# Side-chain swaps in a nanobody against a bacterial hydrolase

The starting design was a 115-residue nanobody modelled against 1,4-dihydroxy-2-naphthoyl-CoA hydrolase from Actinomycetota, of which the sequence below may be a single domain.

Target: MSGSALIDLEIESSTEGEVRARVPVTDGLKQPLGLVHGGVYAVIADALTAGDGRVVTSQTSFLRPVVSGTMAVVARRRHSGRTTAVWETDVADGEGRLCAVVRTTVARG

Starting design: QLQLVESGGGLVQAGGSMRLSCAASRNVENWLVGWHRQAPGKQRELVAKILKLLVRYADSVKGRFTISRDNTKNTVYLQMNSLKVEDTAVYYCAADKLTEEEYYWGQGTQVTVSS

Predicted complex (target, then binder):
């Protein structure tokens, strides 16, 4: 993906410690075999948690491939400390099935 | 508080180009920053937004408009090419600090596209 790739990101809600979004699966998000590229999940998580701090670690668990439709994304803060926070971002497909989980640690301050 | 000041609007002929600027009073690198527009008698609609490496455009402007930013100047730009009369509107900059419930609007800049 280029730095100016067209990724449709609709924010459904954003409250303290929780962001919900929808991301349509477009051809630009797919690897050559037609699945959403694994790096996309981390890019989404980084963007949704960027307001809380600078990412220092990111780990993605790939649970089910995504091929079409719209991804439902929920980022939730699981820990909020003085110097660090931990977020988990769940990515589900259009049928509500969990497809990826991104754990992100951000540095504060 | 965050202040947003739009500039660059004005009168332009159809088929022309124009660049809008949204100057922020402080760093918005990690904010969701976007342009919205409101034509007379219509509801305000999203034009384009940028968040880190992610961008989104309204279908009506894809391929004609480009959003970008210069974090050293705390400024987000909207490059508008191949302008059409239906692009006539007041253009507003908005910045949203996701997860912190902070959201700010500029006062808007008029863009008028004449046939």
């Amino acid at each position: 993906m280029s730095g100016s790739a067209l990724i449709d990101l609709e924010i459904e809600s954003s409250t303290e410690g929780e962001v919900r979004a929808r991301v349509p699966v477009t051809d630009g998000l797919k690897q050559p075999l037609g699945l959403v590229h694994g790096g996309v999940y981390a890019v989404i998580a980084d963007a949704l948690t960027a307001g809380d701090g600078r990412v220092v670690t990111s780990q993605t668990s790939f649970l089910r491939p995504v091929v079409s439709g719209t991804m439902a994304v929920v980022a939730r803060r699981r820990h909020s400390g003085r110097t660090t926070a931990v977020w988990e971002t769940d990515v589900a497909d259009g049928e509500g099935r969990l497809c990826a989980v991104v754990r992100t640690t951000v540095a504060r301050g | 508080q965050l202040q947003l000041v739009e500039s660059g609007g004005g009168l332009v002929q159809a088929g022309g180009s124009m660049r809008l600027s949204c100057a922020a009073s402080r760093n918005v690198e990690n904010w969701l920053v976007g342009w919205h527009r409101q034509a007379p008698g219509k509801q305000r609609e999203l034009v384009a937004k940028i968040l880190k490496l992610l961008v989104r455009y309204a279908d009506s402007v894809k391929g004609r408009f480009t959003i970008s930013r210069d974090n050293t100047k705390n400024t987000v730009y909207l490059q508008m090419n191949s302008l059409k009369v239906e692009d006539t509107a007041v253009y507003y900059c908005a910045a949203d600090k996701l997860t912190e419930e902070e959201y700010y609007w500029g006062q808007g800049t008029q863009v008028t596209v004449s046939s």

With residues numbered sequentially along each chain, rather than by an antibody scheme, the binder's CDR2 loop lay against a target strand (I7 to I11) and a helix containing A47. Binder V55 made a backbone hydrogen bond with target I7, L51 and L54 rested on target A47, and K52 formed a salt bridge with target D46. CDR3 reached target S14 to V19, G51 and W87.

All structures were computer models, and effects on binding were predicted from them, not measured. Each design made one swap in the parent sequence, the best design up to that point.

## 1. K49F

Binder K49, in CDR2, hydrogen-bonded to the backbone of target L9 and was changed to phenylalanine. The design ranked lower and was dropped. It could not be placed reliably on the target, perhaps because the ring could not replace lysine's hydrogen bond.

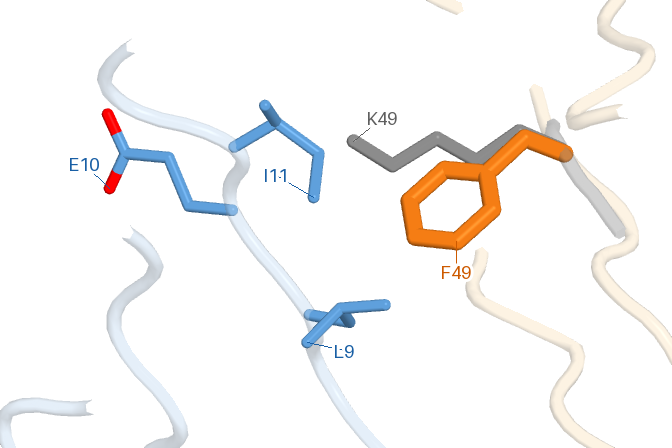
K49F laid onto the parent's pose, with the old side chain gray, the new one orange and target L9, E10 and I11 blue. The close-ups each come from a single predicted structure, whose polar contacts are dashed; only those that persist from model to model count as bonds in the text.

## 2. N30Y

Tyrosine replaced N30, a CDR1 residue that touched target A50. The calculation disfavored the swap, and asparagine stayed. No dependable pose emerged, so crowding of the helix by the larger side chain was only a possible explanation.

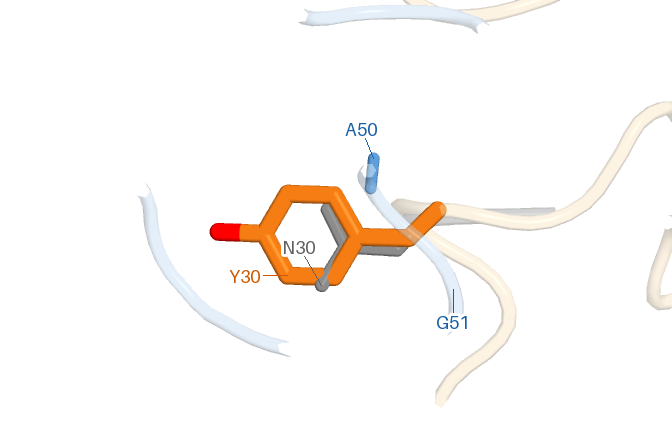
N30Y beside target A50 and G51.

## 3. R56K

R56 in CDR2 lay against target D8, and a swap to lysine preserved its positive charge. The ranking was about the same, leaving the parent sequence in place. K56 formed salt bridges with target D8 and E10. Such pairs compete with solvation by water, which may explain why they brought no advantage.

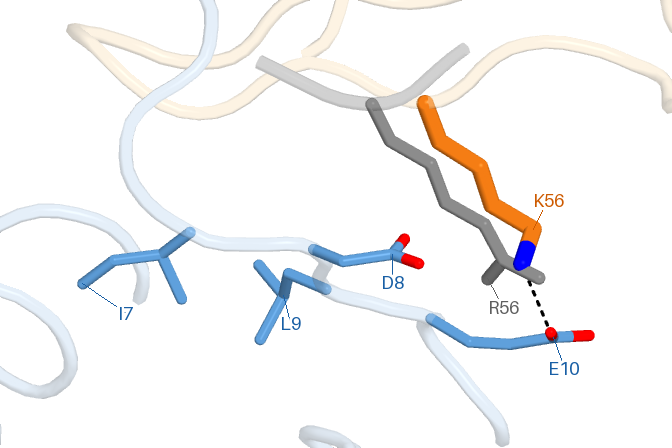
R56K with target I7, D8, L9 and E10.

## 4. L51D

Binder L51, resting on target A47, was exchanged for aspartate. This design ranked worse and was not kept. Its placement was uncertain, but a carboxylate is costly to strip of water and probably suited the nonpolar surface poorly.

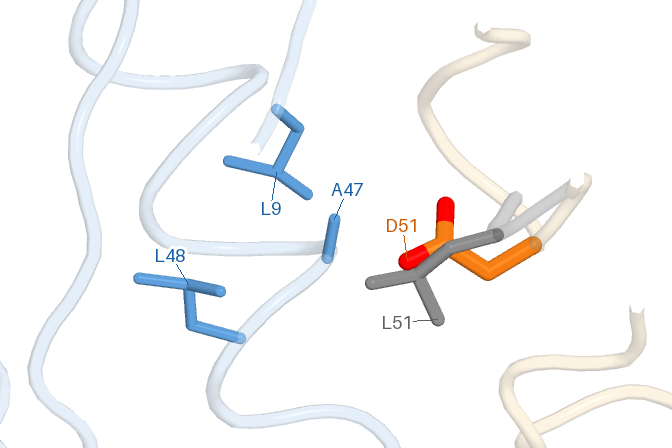
L51D laid onto the parent's pose, near target L9, A47 and L48.

## 5. R56Q

Neutral glutamine took the place of binder R56, next to target D8. The design ranked far higher and became the parent sequence.

Q56 lay against target L9 and E10, and new backbone hydrogen bonds joined binder L53 to target I7 and binder V55 to target L9. Binder T99 also gained target V19, while K52 lost target A50. The shorter, uncharged side chain may have let CDR2 pair more fully with the target strand, much as neighboring strands do in a β-sheet.

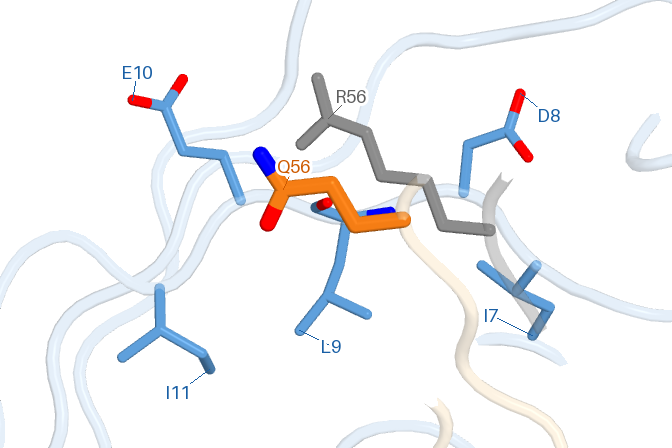
R56Q along target residues I7 to I11.

## 6. E100Y

E100 in CDR3 formed a salt bridge with target R77 but sat near the like charge of target D52. With tyrosine there, the design ranked lower and was set aside. Y100 hydrogen-bonded to target D52 and R108, and binder L51 gained target L48. Losses may have outweighed these gains: the salt bridge, binder L98's contact with target I11, and binder E101's bond to the target E16 backbone.

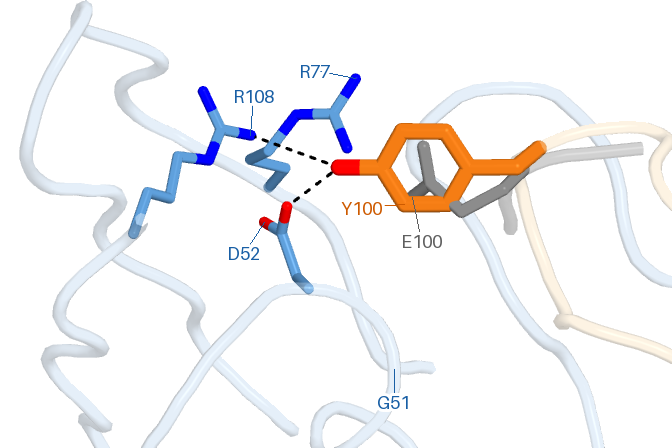
E100Y among target G51, D52, R77 and R108.

## 7. L51I

Binder L51, still in contact with target A47, was changed to its isomer isoleucine. The swap was strongly favored by the calculation and carried forward. I51 touched the same alanine, so the contacts did not explain the gain. Isoleucine branches closer to the backbone, which might have improved the fit or steadied an extended CDR2 conformation.

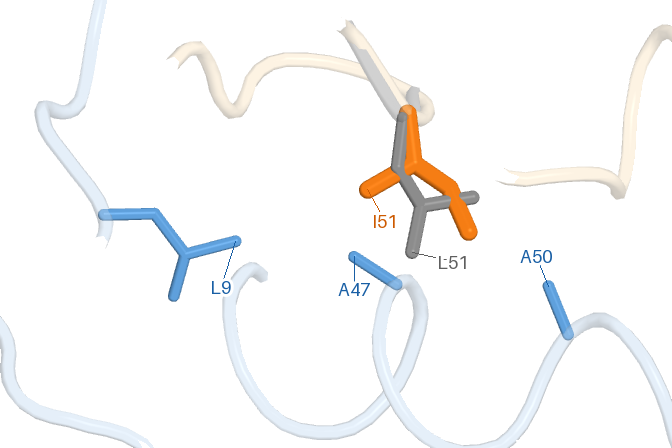
L51I near target L9, A47 and A50.

## 8. V55Y

Tyrosine was substituted for binder V55, whose backbone paired with target I7 and L9. The result ranked far worse, and valine was retained. Y55 touched target L6, but its backbone bonds were gone. Although binder K52 gained target A50 and T99 gained target T49 and D52, these contacts apparently could not compensate for disrupted strand pairing.

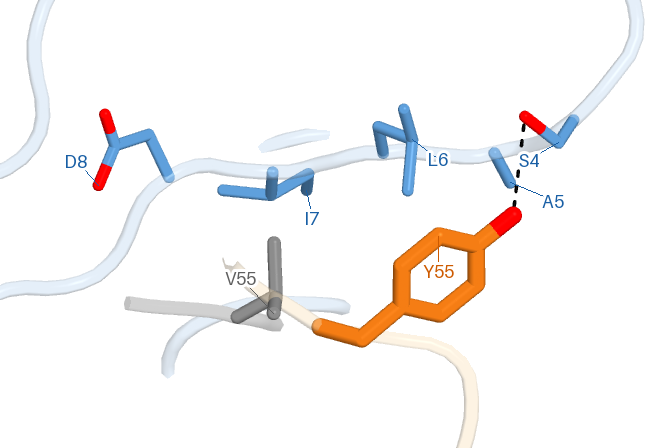
V55Y alongside target residues S4 to D8.

## 9. Y103E

Y103 in CDR3, which had no consistent contact with the target, became glutamate. The calculation showed no real preference, and the parent sequence stood. E103 also found no lasting partner, suggesting that this position lay outside the interface.

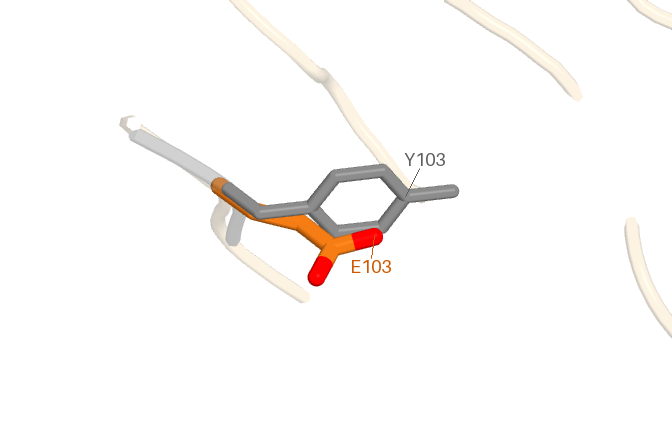
Y103E, with no target residue near enough to draw.

## 10. E100Y

The tyrosine swap was repeated with I51 present, where binder E100 paired with target R77 and lay near the acidic E16 and D52. It ranked about level with the parent sequence and was not adopted. Y100 touched target G51 and D52 and hydrogen-bonded to D52 and R108, while binder L98 lost target I11. Relief of charge repulsion may have offset the lost salt bridge more fully in this background.

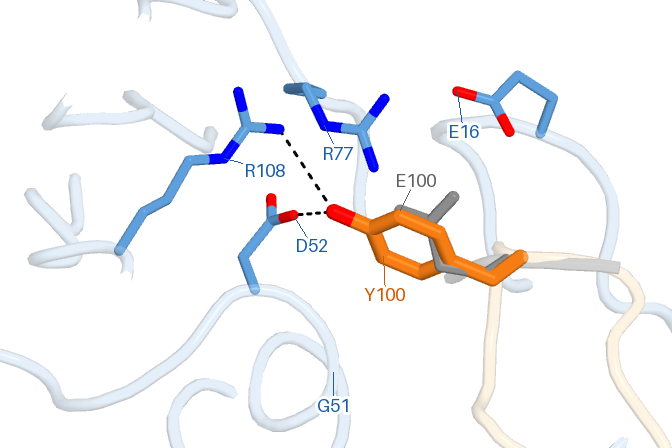
E100Y with target E16, G51, D52, R77 and R108.

## 11. T99G

T99 in CDR3 touched target W87 and shared a backbone hydrogen bond with target G17. Swapping it for glycine left the ranking essentially unchanged, and threonine stayed. G99 lost W87 but kept the G17 bond and added one to target S14, while binder K49 gained target I11. The main chain seemed to do much of the work here.

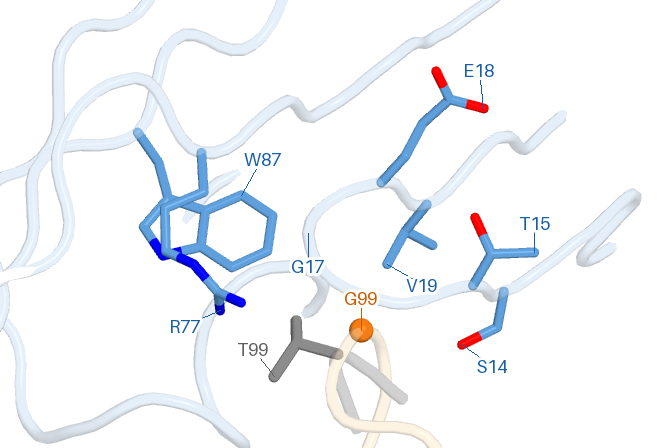
T99G near target S14, G17, V19 and W87.

## 12. L54F

Phenylalanine replaced binder L54, which nestled among target I7, L9, I44 and A47. The two designs ranked about equally, so the parent sequence remained. F54 kept those partners and added V43, but binder I51, L53 and Q56 lost target A47, V43 and L9, respectively. The ring appeared to gain contact at its neighbors' expense.

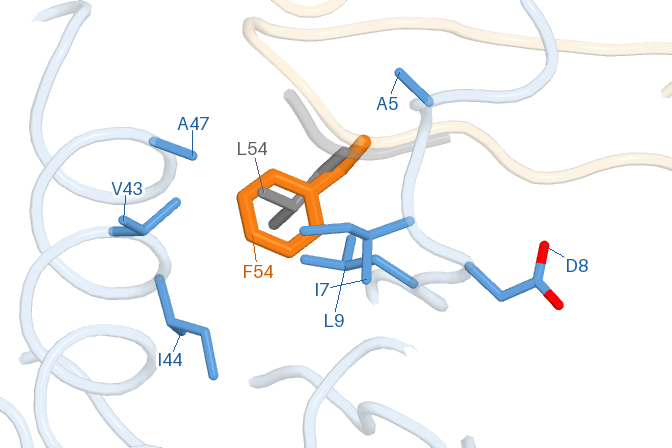
L54F among target I7, L9, V43, I44 and A47.

## 13. K97R

K97 in CDR3, lying against target G51, was changed to arginine. The design ranked better and took over as the parent sequence. R97 kept the contact and added a hydrogen bond to the G51 backbone. Carbonyls near a helix end often lack partners, and a flexible side chain tipped with a positive guanidinium group plausibly suited this one.

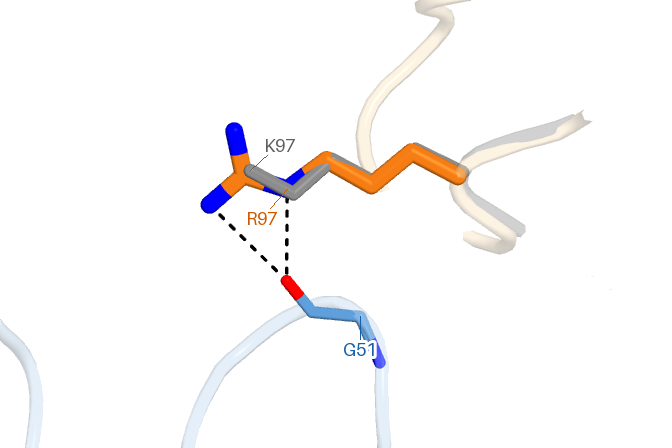
K97R next to target G51.

## 14. T99G

Glycine was tried again at binder T99, which now touched target E18, V19 and W87 and bonded through its backbone to S14 and G17. The swap was neither favored nor disfavored and was not kept. G99 retained the hydrogen bonds without the packing, again suggesting that the backbone mattered more than the side chain.

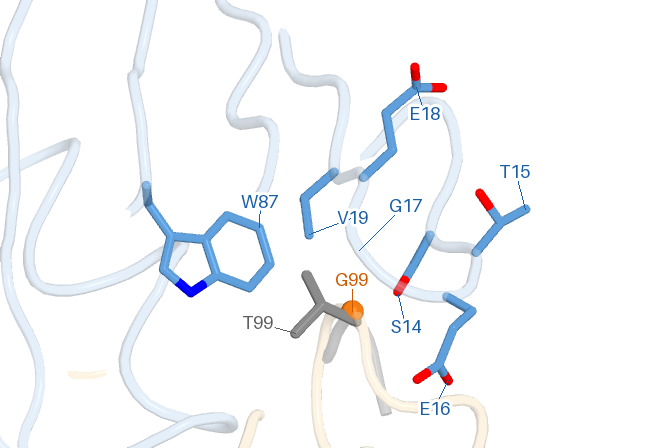
T99G with target residues S14 to V19 and W87.

## 15. I51F

Binder I51, seated on target A47, was exchanged for phenylalanine. This design ranked far lower, and isoleucine remained. Modelling gave no trustworthy arrangement of the complex. Taken with the aspartate and leucine results, this suggested a site that was sensitive to shape as well as hydrophobicity.

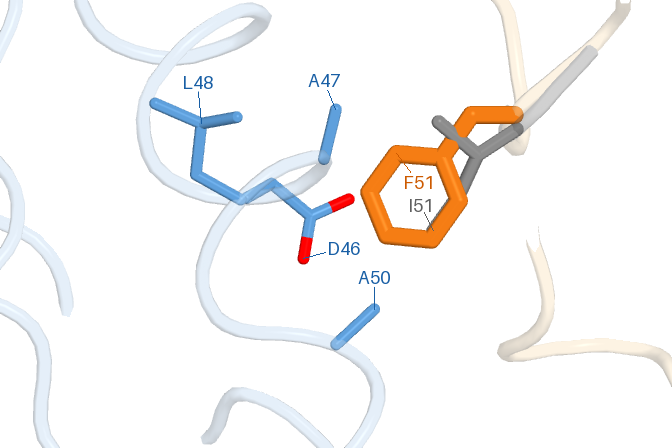
I51F beside target D46, A47, L48 and A50.

## 16. R97Y

Binder R97, which touched target G51 and bonded to its backbone, became tyrosine. The calculation strongly disfavored the design, and it was discarded. Y97 preserved those interactions, but binder T99 lost target E18 and V19, while binder E100 lost its packing on target D52 and neared the like charge of E16. Removing a positive charge near this acidic surface may have unsettled CDR3.

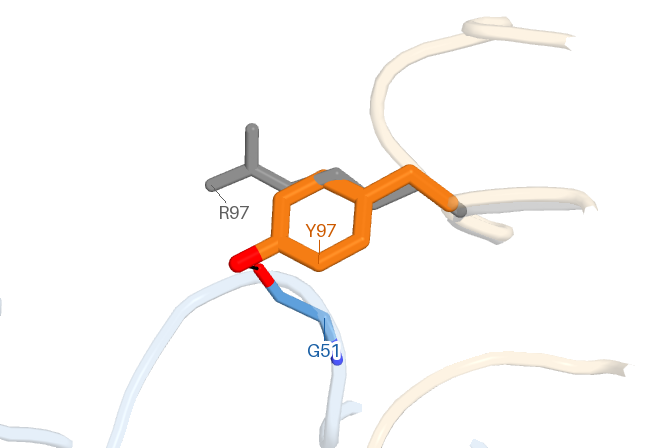
R97Y next to target G51.

## 17. L98W

Tryptophan replaced L98 in CDR3, then in contact with target L48. The design ranked far below the parent sequence and was dropped. W98 reached target I11, S14, T15, V19 and L48, and further contacts appeared elsewhere. However, binder T99 lost its backbone bonds to target S14 and G17, bonding to G51 instead. The bulky indole probably levered the loop off those anchors.

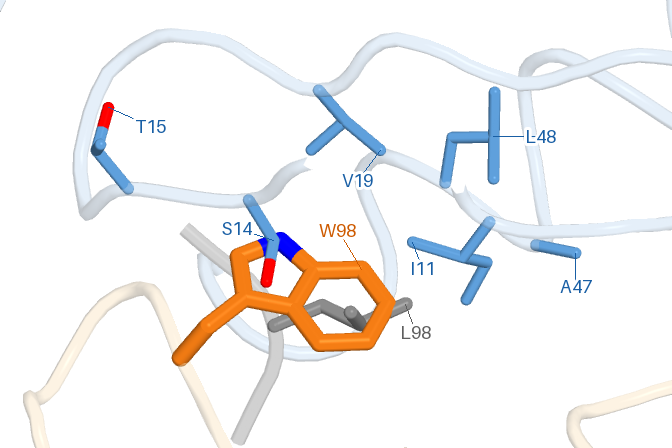
L98W among target I11, S14, T15, V19 and L48.

## 18. Q56Y

Binder Q56 lay on target L9 and E10 and by now hydrogen-bonded to the I11 backbone. A swap to tyrosine ranked far worse, so glutamine stayed. Y56 kept only E10, binder L53 lost target L6 and its backbone bond with I7, and L54 lost target I44. The rigid ring seemed to interfere with CDR2's close approach to the strand.

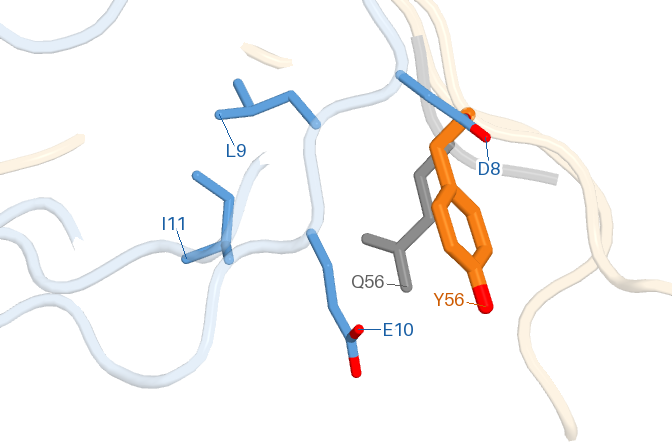
Q56Y along target D8, L9, E10 and I11.

## 19. V55I

Binder V55, touching target L6 and paired with the I7 and L9 backbone, was lengthened by one carbon to isoleucine. The design ranked lower and was not retained. I55 kept the same contacts, leaving no local explanation. In CDR3, binder T99 traded target S14, E18 and V19 for a bond to the D52 backbone, so the extra bulk may have shifted the binder's seating.

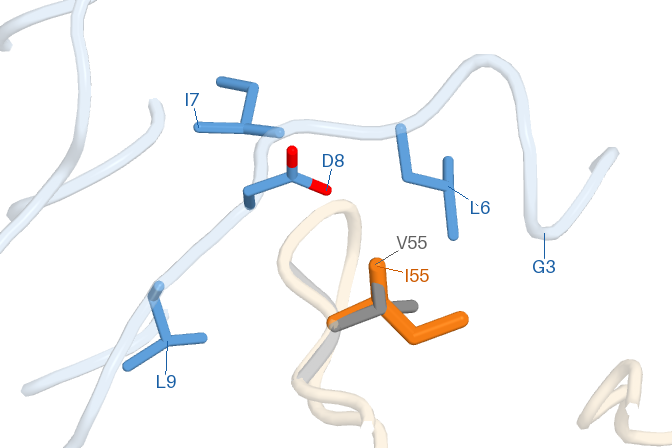
V55I beside target L6, I7, D8 and L9.

## The resulting design

The best overall was design 13, carrying L51I+R56Q+K97R. It ranked far higher than the starting design, and its interface was predicted with confidence.

Final sequence: QLQLVESGGGLVQAGGSMRLSCAASRNVENWLVGWHRQAPGKQRELVAKIIKLLVQYADSVKGRFTISRDNTKNTVYLQMNSLKVEDTAVYYCAADRLTEEEYYWGQGTQVTVSS

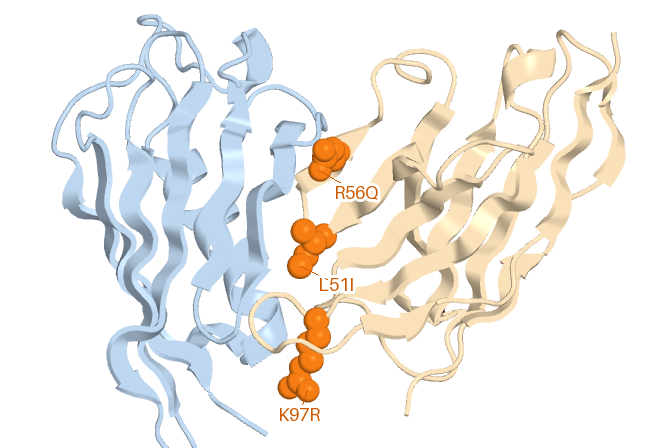
The final complex, with the target pale blue, the binder pale orange and the side chains changed by L51I+R56Q+K97R as orange spheres.

## What this target wants from a binder

The predictions favored a CDR2 that paired with the target strand, the backbones of binder L53 and V55 bonding to target I7 and L9. Valine was preferred to larger residues at position 55. At 56, glutamine outranked both basic residues and tyrosine, despite the acidic target residues nearby. Against the helix, the calculation preferred isoleucine at 51 and accepted leucine or phenylalanine at 54. Binder K52 supplied a salt bridge to target D46, though it was never varied.

In CDR3, the predictions favored arginine at 97, beside target G51, and leucine over tryptophan at 98. Position 99 bonded through its backbone to target S14 and G17 as either threonine or glycine. Tyrosine offered no advantage over glutamate at 100.

The swaps to avoid, by these predictions, were aromatic residues at binder positions 30, 49, 51, 55, 56, 97 and 98, and aspartate at 51. Added side-chain contact alone did not reliably improve predicted binding, which appeared to depend more on side chains that fitted while leaving the backbone hydrogen bonds intact.